A minibinder against the bacterial S23 ribosomal protein

A tyrosine on one of the helices of the bacterial S23 ribosomal protein lies at the heart of the site considered here. Around it the target mixes nonpolar side chains with acidic and basic ones, and an 81-residue minibinder lays three helices across this surface.

Target sequence: MLENIHHNIAKGSWFEKDLCEQMGNVGSEVGRAVNWQKKGNAAQQEKALDRAFDLLDLTMSDSRWQKSARLKEICRVRELLADVFYGENQYHDSPAGLEKYFYQFALMARLSK

Starting binder sequence: MSNENETPEENAEFRKEFLESSRLKGITPEEKEELISLYEQIEALDSSSSDEEKEKLAKALVALMFKIIAGIYEARKKAKQ

Structure prediction before any mutation:
């Protein structure tokens, strides 16, 4: 059975996750956006990206990161995500590369369990 | 270790693809070396490794991931000027 957990916002549950889990879940939505982009389905791509940004915004609202240097770092990730998919993308970055970046957090979450 | 369906070989391939991607411009050779070193330490872990050692490596990799994103962000900011 494939993992079907889409990151619906269960507010308390999200803030019980550590940073690696939060960022890994963002990566799941980015991966969906990449797949829809490959299929040429802009509407589904946009829906997946909306979910990714919602989860990043929830992550940025987490007081644990707001009281540390982590908030600035998470903001930078959000800006890169926006630039790659909606910006000028003048550096021709790969959306798949960004997906792989996020996946590192999922790996780290499993490591530190 | 992992509850995913992926094998250790599949995980190693995914990490290698990240290193070889270079499609995220601004990752420095020094950062790549640090990442390789951390992956080697992670691959050396086994069931006898302590939770503290695993947590130390996870924290180091998180710090490196954010160091990498900071460098990418600064490179893009300079290029836009």
């Amino acid at each position: 059975m494939l993992e079907n957990i889409h990151h619906n916002i269960a507010k308390g549950s999200w803030f019980e996750k550590d940073l690696c889990e939060q960022m890994g879940n963002v990566g799941s939505e980015v991966g969906r956006a990449v797949n829809w982009q490959k299929k040429g389905n802009a509407a589904q791509q946009e829906k997946a990206l909306d979910r990714a940004f919602d989860l990043l915004d929830l992550t940025m609202s987490d007081s644990r990161w707001q009281k540390s240097a982590r908030l600035k770092e998470i903001c930078r990730v959000r800006e890169l995500l926006a630039d790659v998919f909606y910006g000028e993308n003048q550096y021709h970055d790969s959306p798949a590369g960004l997906e792989k970046y996020f996946y590192q957090f999922a790996l780290m979450a499993r490591l530190s369990k | 270790m992992s509850n995913e369906n992926e094998t250790p070989e599949e995980n190693a391939e995914f990490r290698k693809e990240f290193l070889e991607s270079s499609r995220l411009k601004g990752i420095t050779p020094e950062e790549k070396e640090e990442l390789i070193s951390l992956y080697e330490q992670i691959e050396a872990l086994d069931s006898s490794s302590s939770d503290e050692e695993k947590e130390k490596l996870a924290k180091a990799l998180v710090a490196l991931m954010f160091k990498i994103i900071a460098g990418i962000y600064e490179a893009r900011k300079k290029a836009k000027q």

In the starting design, target Tyr101 touches binder Phe18 from the first helix and binder Met65 and Ile69 from the third. All structures and effects on binding come from computer modelling of the interface, not from measurement. Each mutant is compared with the working design, the best one up to that point. Mutations are always in the binder, and the partners named for a binder residue belong to the target.

The pair N3F and Y39N is expected to enhance affinity greatly. Binder Asn3, in the N-terminal loop, only grazes Arg110, whereas Phe3 rests against Ser28, Tyr103 and Ala106. On the second helix, Asn39 keeps the hydrogen bond that Tyr39 makes to Gln104. Burial of the new ring is a plausible cause, although the two mutations are not tested apart. Both enter the working design.

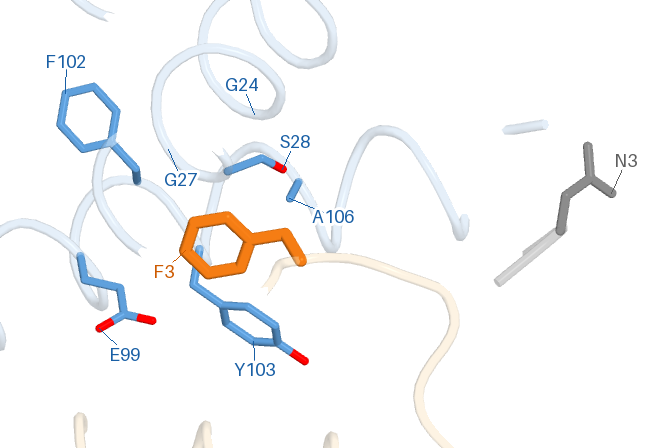
N3F near Ser28, Tyr103 and Ala106, with the old binder laid onto the new pose, the old side chain gray, the new one orange and target residues blue. Only one of the repeated predictions is pictured each time, with dashes for its possible hydrogen bonds; the text counts only contacts that most of the models share.

With F18L and F66I, predicted binding is sharply reduced. Binder Phe66, on the third helix, lies among Leu19, Met23, Arg70, Glu73, Ile74, Val77 and Phe105, and the smaller, branched isoleucine loses Arg70, Ile74 and Val77. Binder residue 18 trades Lys100 for Tyr101 and Gln104, and the whole binder shifts, suggesting that one or both rings help to seat it.

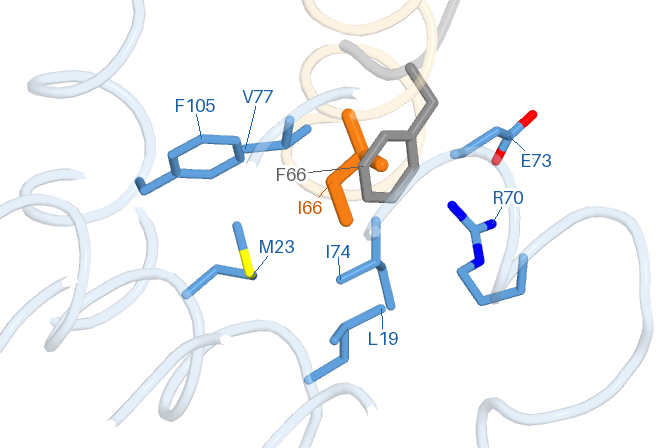
F66I among target Leu19, Met23, Arg70, Glu73, Ile74, Val77 and Phe105.

The mutant carrying F3N and F66K comes out far behind in the prediction. It cannot be placed reliably on the target, so its contacts are unknown. Both mutations replace a well-packed ring with a polar side chain, which presumably suits these largely nonpolar patches poorly.

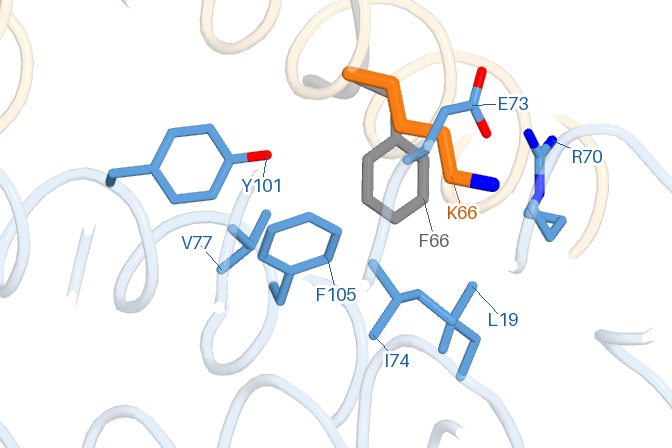
F66K laid onto the earlier design's pose, near target Leu19, Arg70, Glu73 and Phe105.

On its own, I72F is expected to reduce affinity. Either side chain touches Leu80 from the binder's third helix, so the ring adds bulk without finding another partner. Isoleucine may simply fit the space better.

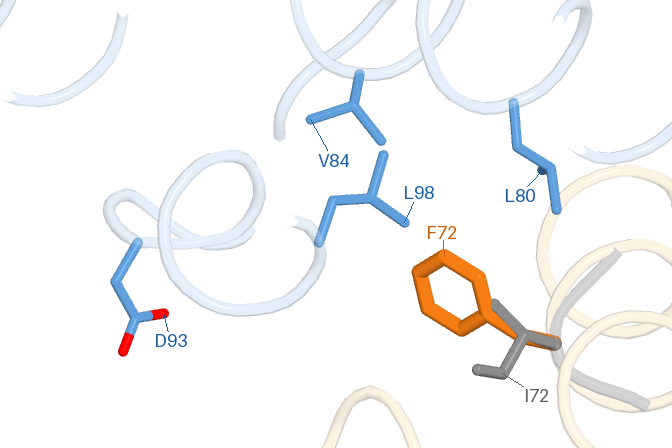
I72F beside target Leu80, Val84, Asp93 and Leu98.

Together, N11H and L24A are predicted to diminish binding. On the binder's first helix, His11 preserves the hydrogen bond of Asn11 to Tyr103 and adds packing against Tyr103 and Leu107. In the following loop, however, Ala24 gives up the hold of Leu24 on Gly97 and Leu98, a loss that may outweigh the gain.

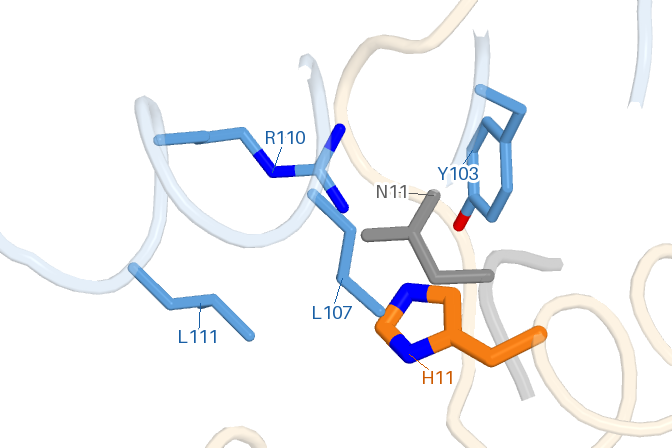
N11H beside target Tyr103 and Leu107.

The combination of F3Y and I68T scores far below the working design. Binder Tyr3 retains Tyr103 and Ala106, leaves Ser28, and forms hydrogen bonds to the Glu99 backbone and to Arg110. Binder residue 68 only brushes Tyr101 in either form. The contacts do not readily explain so large a drop, though threonine may weaken the third helix.

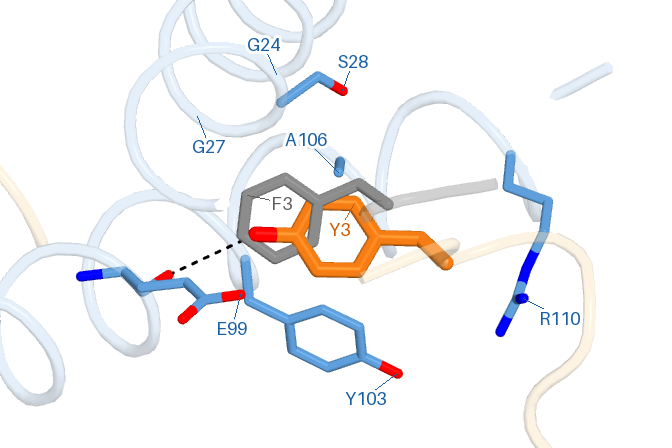
F3Y near target Ser28, Glu99, Tyr103, Ala106 and Arg110.

Predicted binding is improved by the single mutation R23L. In the loop after the binder's first helix, Arg23 makes only glancing contact with Ser94, while Leu23 settles onto Gly97 and Leu98. Glycine leaves an open spot on a helix surface, and leucine seems well suited to cover it. Binder Leu24 relinquishes Gly97, and binder Ser22 gains contact with Tyr91 and hydrogen bonds to Asp93. The mutation is carried forward.

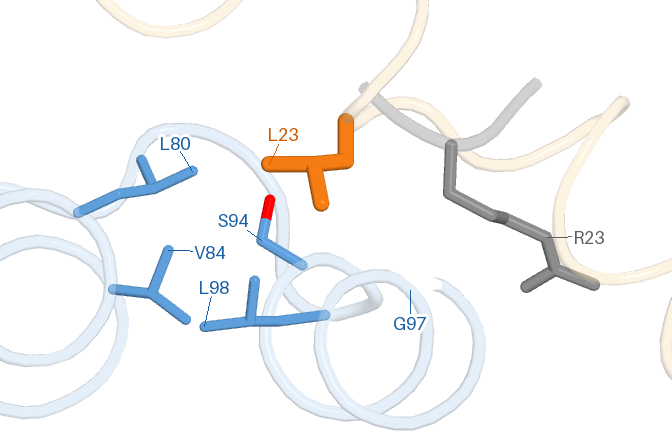
R23L near target Ser94, Gly97 and Leu98, with the old binder laid onto the new pose.

The mutant with F14Y and E43W comes out ahead in the prediction. Binder Tyr14 lies against Lys100 and Tyr103, as Phe14 does. On the second helix, Glu43 scarcely reaches Leu107 and Leu111, whereas Trp43 leans on Leu107. An indole is a more natural neighbour for leucine than a carboxylate, but neither mutation can be credited alone. Both join the working design, although some polar contacts lapse, including the salt bridge from binder Glu17 to Lys100.

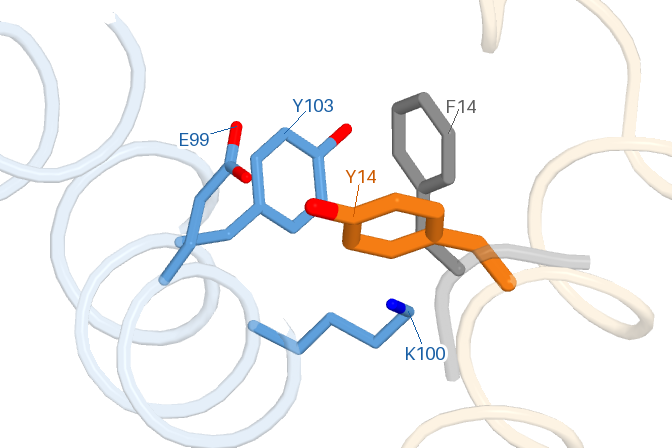
F14Y beside target Glu99, Lys100 and Tyr103.

Introducing F3M with L61K is expected to reduce affinity. Binder Met3 keeps the ring's current partners, Tyr103 and Arg110. On the third helix, Lys61 retains the leucine's contacts with Gln104 and Met108 and adds a hydrogen bond to Gln104, but binder Ile42 and Trp43 both lose Leu107. A charge beside this nonpolar patch may cost more than the hydrogen bond returns.

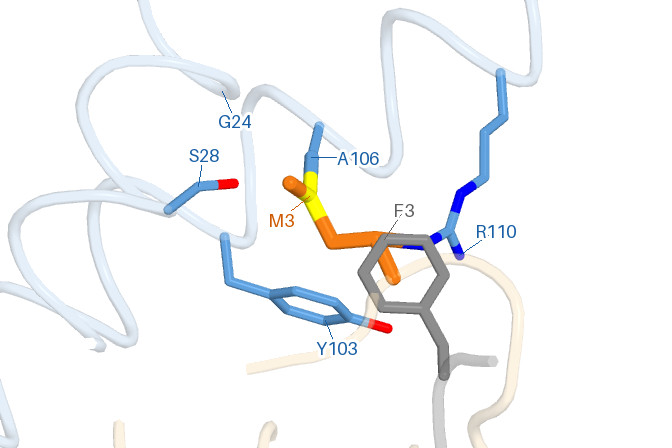
F3M near target Tyr103, Ala106 and Arg110.

For F18M with F66L, predicted binding is reduced. Binder Met18 still meets Lys100, Tyr101 and Gln104, but Leu66 holds only Arg70 and Glu73, losing Leu19, Met23 and Val77. Leucine probably cannot span this pocket as phenylalanine does.

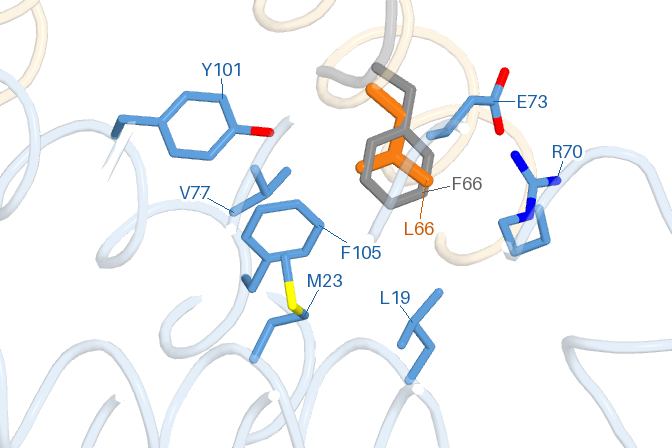
F66L among target Leu19, Met23, Arg70, Glu73 and Val77.

The double mutant M65Y and R76Y scores below the working design. Binder Tyr65 has the same partners as methionine, namely Tyr101, Gln104 and Phe105. Near the end of the third helix, binder Tyr76 stays on Leu80 and adds packing with Asp83 and Val84, but a hydrogen bond to the Asp83 backbone replaces the arginine's salt bridge to that residue. The lost charge pair may contribute to the decline.

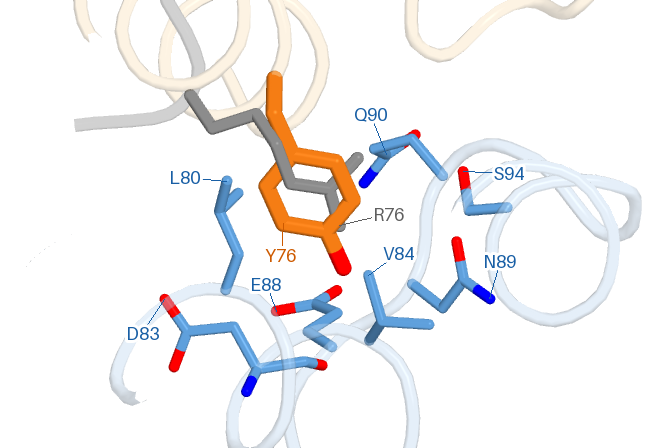
R76Y beside target Leu80, Asp83 and Val84.

The mutations L35V and I42V, both on the second helix, leave predicted binding essentially unchanged. Binder residue 35 loses a marginal contact with Gln104, and Val42 keeps Leu107 and Met108 while letting go of Leu111. New contacts elsewhere, such as a salt bridge from binder Glu6 to Arg110, may compensate. Neither mutation is retained.

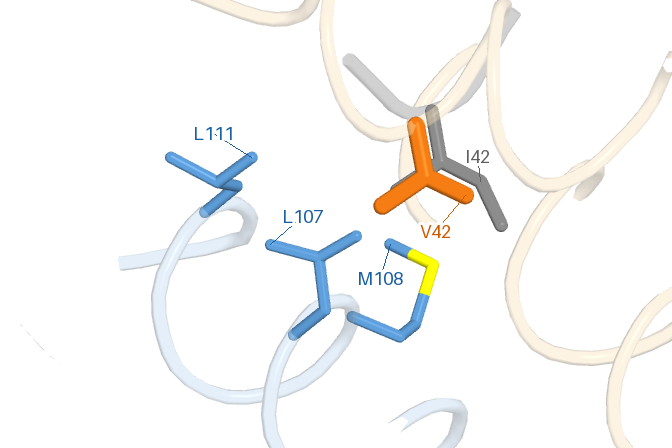
I42V facing target Leu107, Met108 and Leu111.

The A58S mutant scores about level with the working design. Alanine and serine both touch Met108 from the binder's third helix, and no other contact changes. The small hydroxyl appears to be tolerated without benefit, and alanine stays.

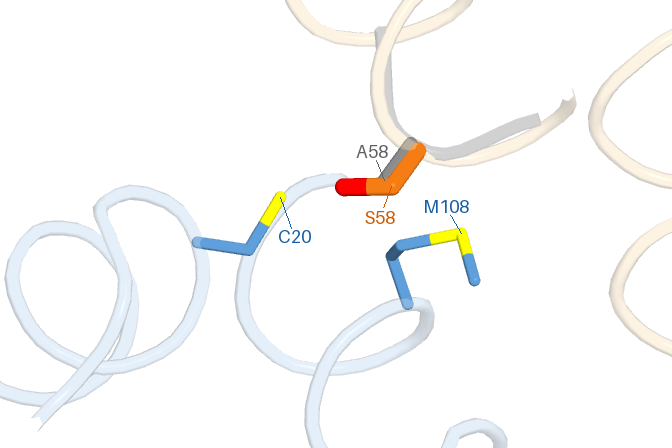
A58S near target Cys20 and Met108.

Pairing F18Y with L45I is predicted to diminish binding. Binder Tyr18 stays on Lys100 and gains a backbone hydrogen bond there, but loses Tyr101 and Gln104. Loop residue 45 touches Leu111 as before. The binder shifts, and its Tyr14 leaves Lys100 and Tyr103, perhaps because the original pose has no room for a hydroxyl at position 18.

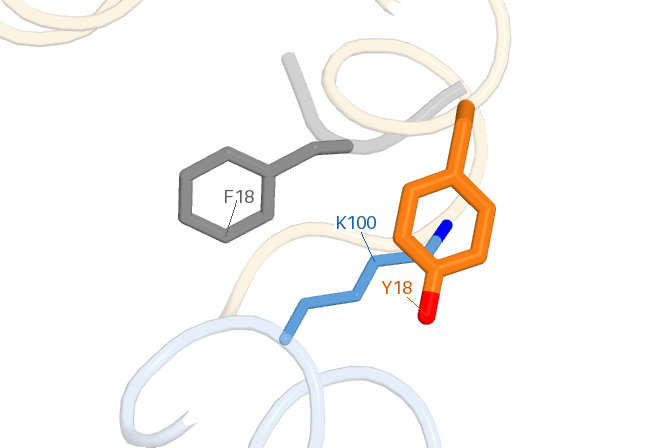
F18Y beside target Lys100, with the old binder laid onto the new pose.

With K25R and F66W, the binder comes out far behind in the prediction. Its loop residue Arg25 keeps Tyr91 and adds a salt bridge to Asp93, while its Ser22 loses Tyr91 and a backbone hydrogen bond to Asp93. Binder Trp66 retains most of the phenylalanine's partners but exchanges Val77 for Phe105. An oversized ring, a disturbed loop or both could be responsible.

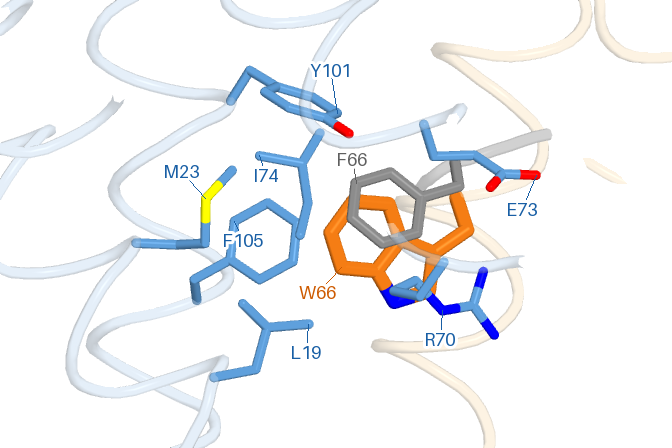
F66W among target Leu19, Met23, Arg70, Glu73 and Phe105.

A large reduction in affinity is expected from L35R with A70G. Before and after, binder residue 35 merely skims Gln104, and binder residue 70 hardly meets the target's Arg76. These contacts explain little. The cause may lie within the binder, since glycine tends to destabilize helices and arginine is a poor substitute for a leucine that packs between them.

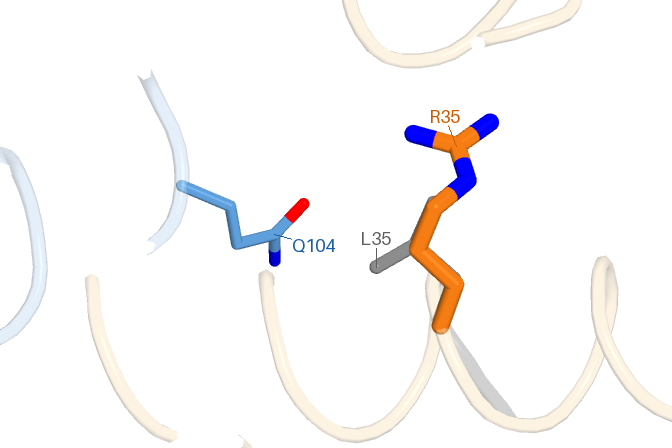
L35R near target Gln104.

Predicted binding is reduced when E17K accompanies M65Y. Binder residue 17 still touches Lys100, but now sets one positive charge beside another. Binder Tyr65 again keeps the methionine's partners, and as in the earlier mutant containing it, binder Phe18 loses Gln104 and binder Ile42 loses Leu111. The repetition suggests that the larger ring displaces other parts of the interface.

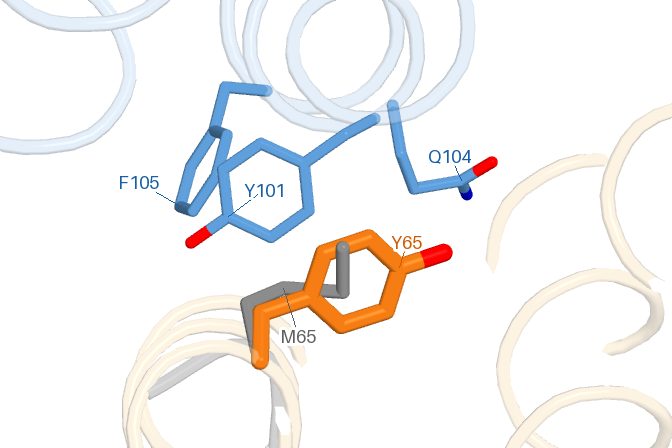
M65Y against target Tyr101, Gln104 and Phe105.

Applied to the present working design, F18L and F66I score far below it. This time binder Leu18 keeps Lys100, Tyr101 and Gln104, while Ile66 retains only Glu73. The contacts point toward a poorly filled pocket at position 66, though a contribution from position 18 cannot be excluded.

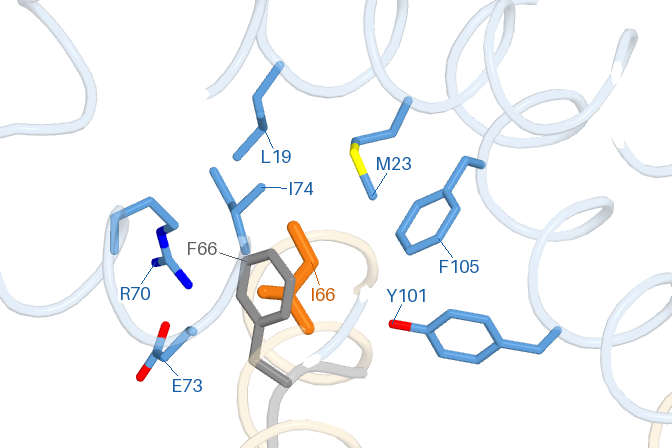
F66I near target Leu19, Met23, Arg70, Glu73 and Phe105.

The mutant bearing V62Q and R76W comes out behind in the prediction. Binder Val62 sits at the fringe of the interface, whereas Gln62 reaches Cys20 and Met108. Binder Trp76 spreads over Leu80, Asp83, Val84, Tyr91 and Ser94 but cannot form the salt bridge to Asp83. Broader contact may not repay the loss of that pairing, or the cost of a polar amide among nonpolar neighbours.

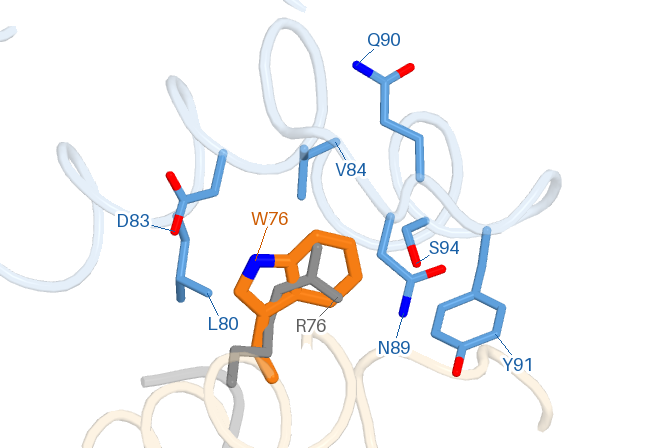
R76W beside target Leu80, Asp83, Val84, Tyr91 and Ser94.

The best design overall carries N3F, F14Y, R23L, Y39N and E43W. Its predicted binding is greatly improved over the start, and its interface is modelled with confidence.

Final binder sequence: MSFENETPEENAEYRKEFLESSLLKGITPEEKEELISLNEQIWALDSSSSDEEKEKLAKALVALMFKIIAGIYEARKKAKQ

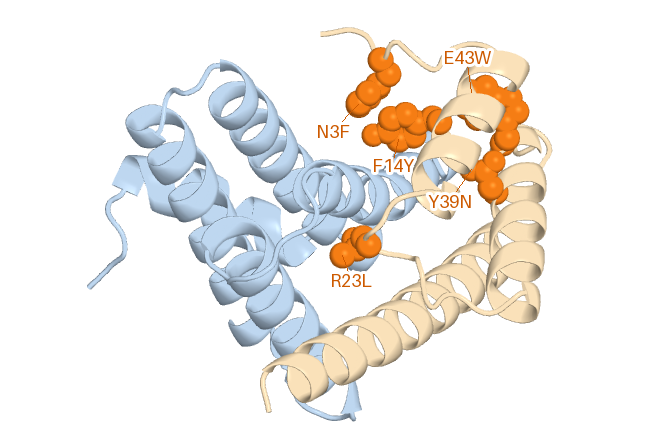
The whole final complex, with the target pale blue, the binder pale orange and the side chains that differ from the start as orange spheres.

Against this target, the predictions favor a closely fitted nonpolar centre. Binder Phe18 and Met65 sit against Tyr101 and Gln104, Phe66 spans the pocket from Leu19 and Met23 to Val77, and Ile69 and Ile72 cover Leu80. Around this centre they favor leucine at binder position 23 over Gly97 and Leu98, along with aromatic rings at 3 and 14 beside Tyr103 and at 43 on Leu107. Binder Arg76 supplies a positive charge for Asp83. The preferences for Leu23 and Ile72 rest on single mutations, while the others are inferred from paired mutations or from contacts alone.

The predictions weigh against replacing the phenylalanines at binder positions 3, 18 and 66, putting rings at 65, 72 or 76, adding positive charge at 17, 35 or 61, and placing glycine within the third helix. They favor side chains that match the shape and charge of each patch over those that merely touch more of the target.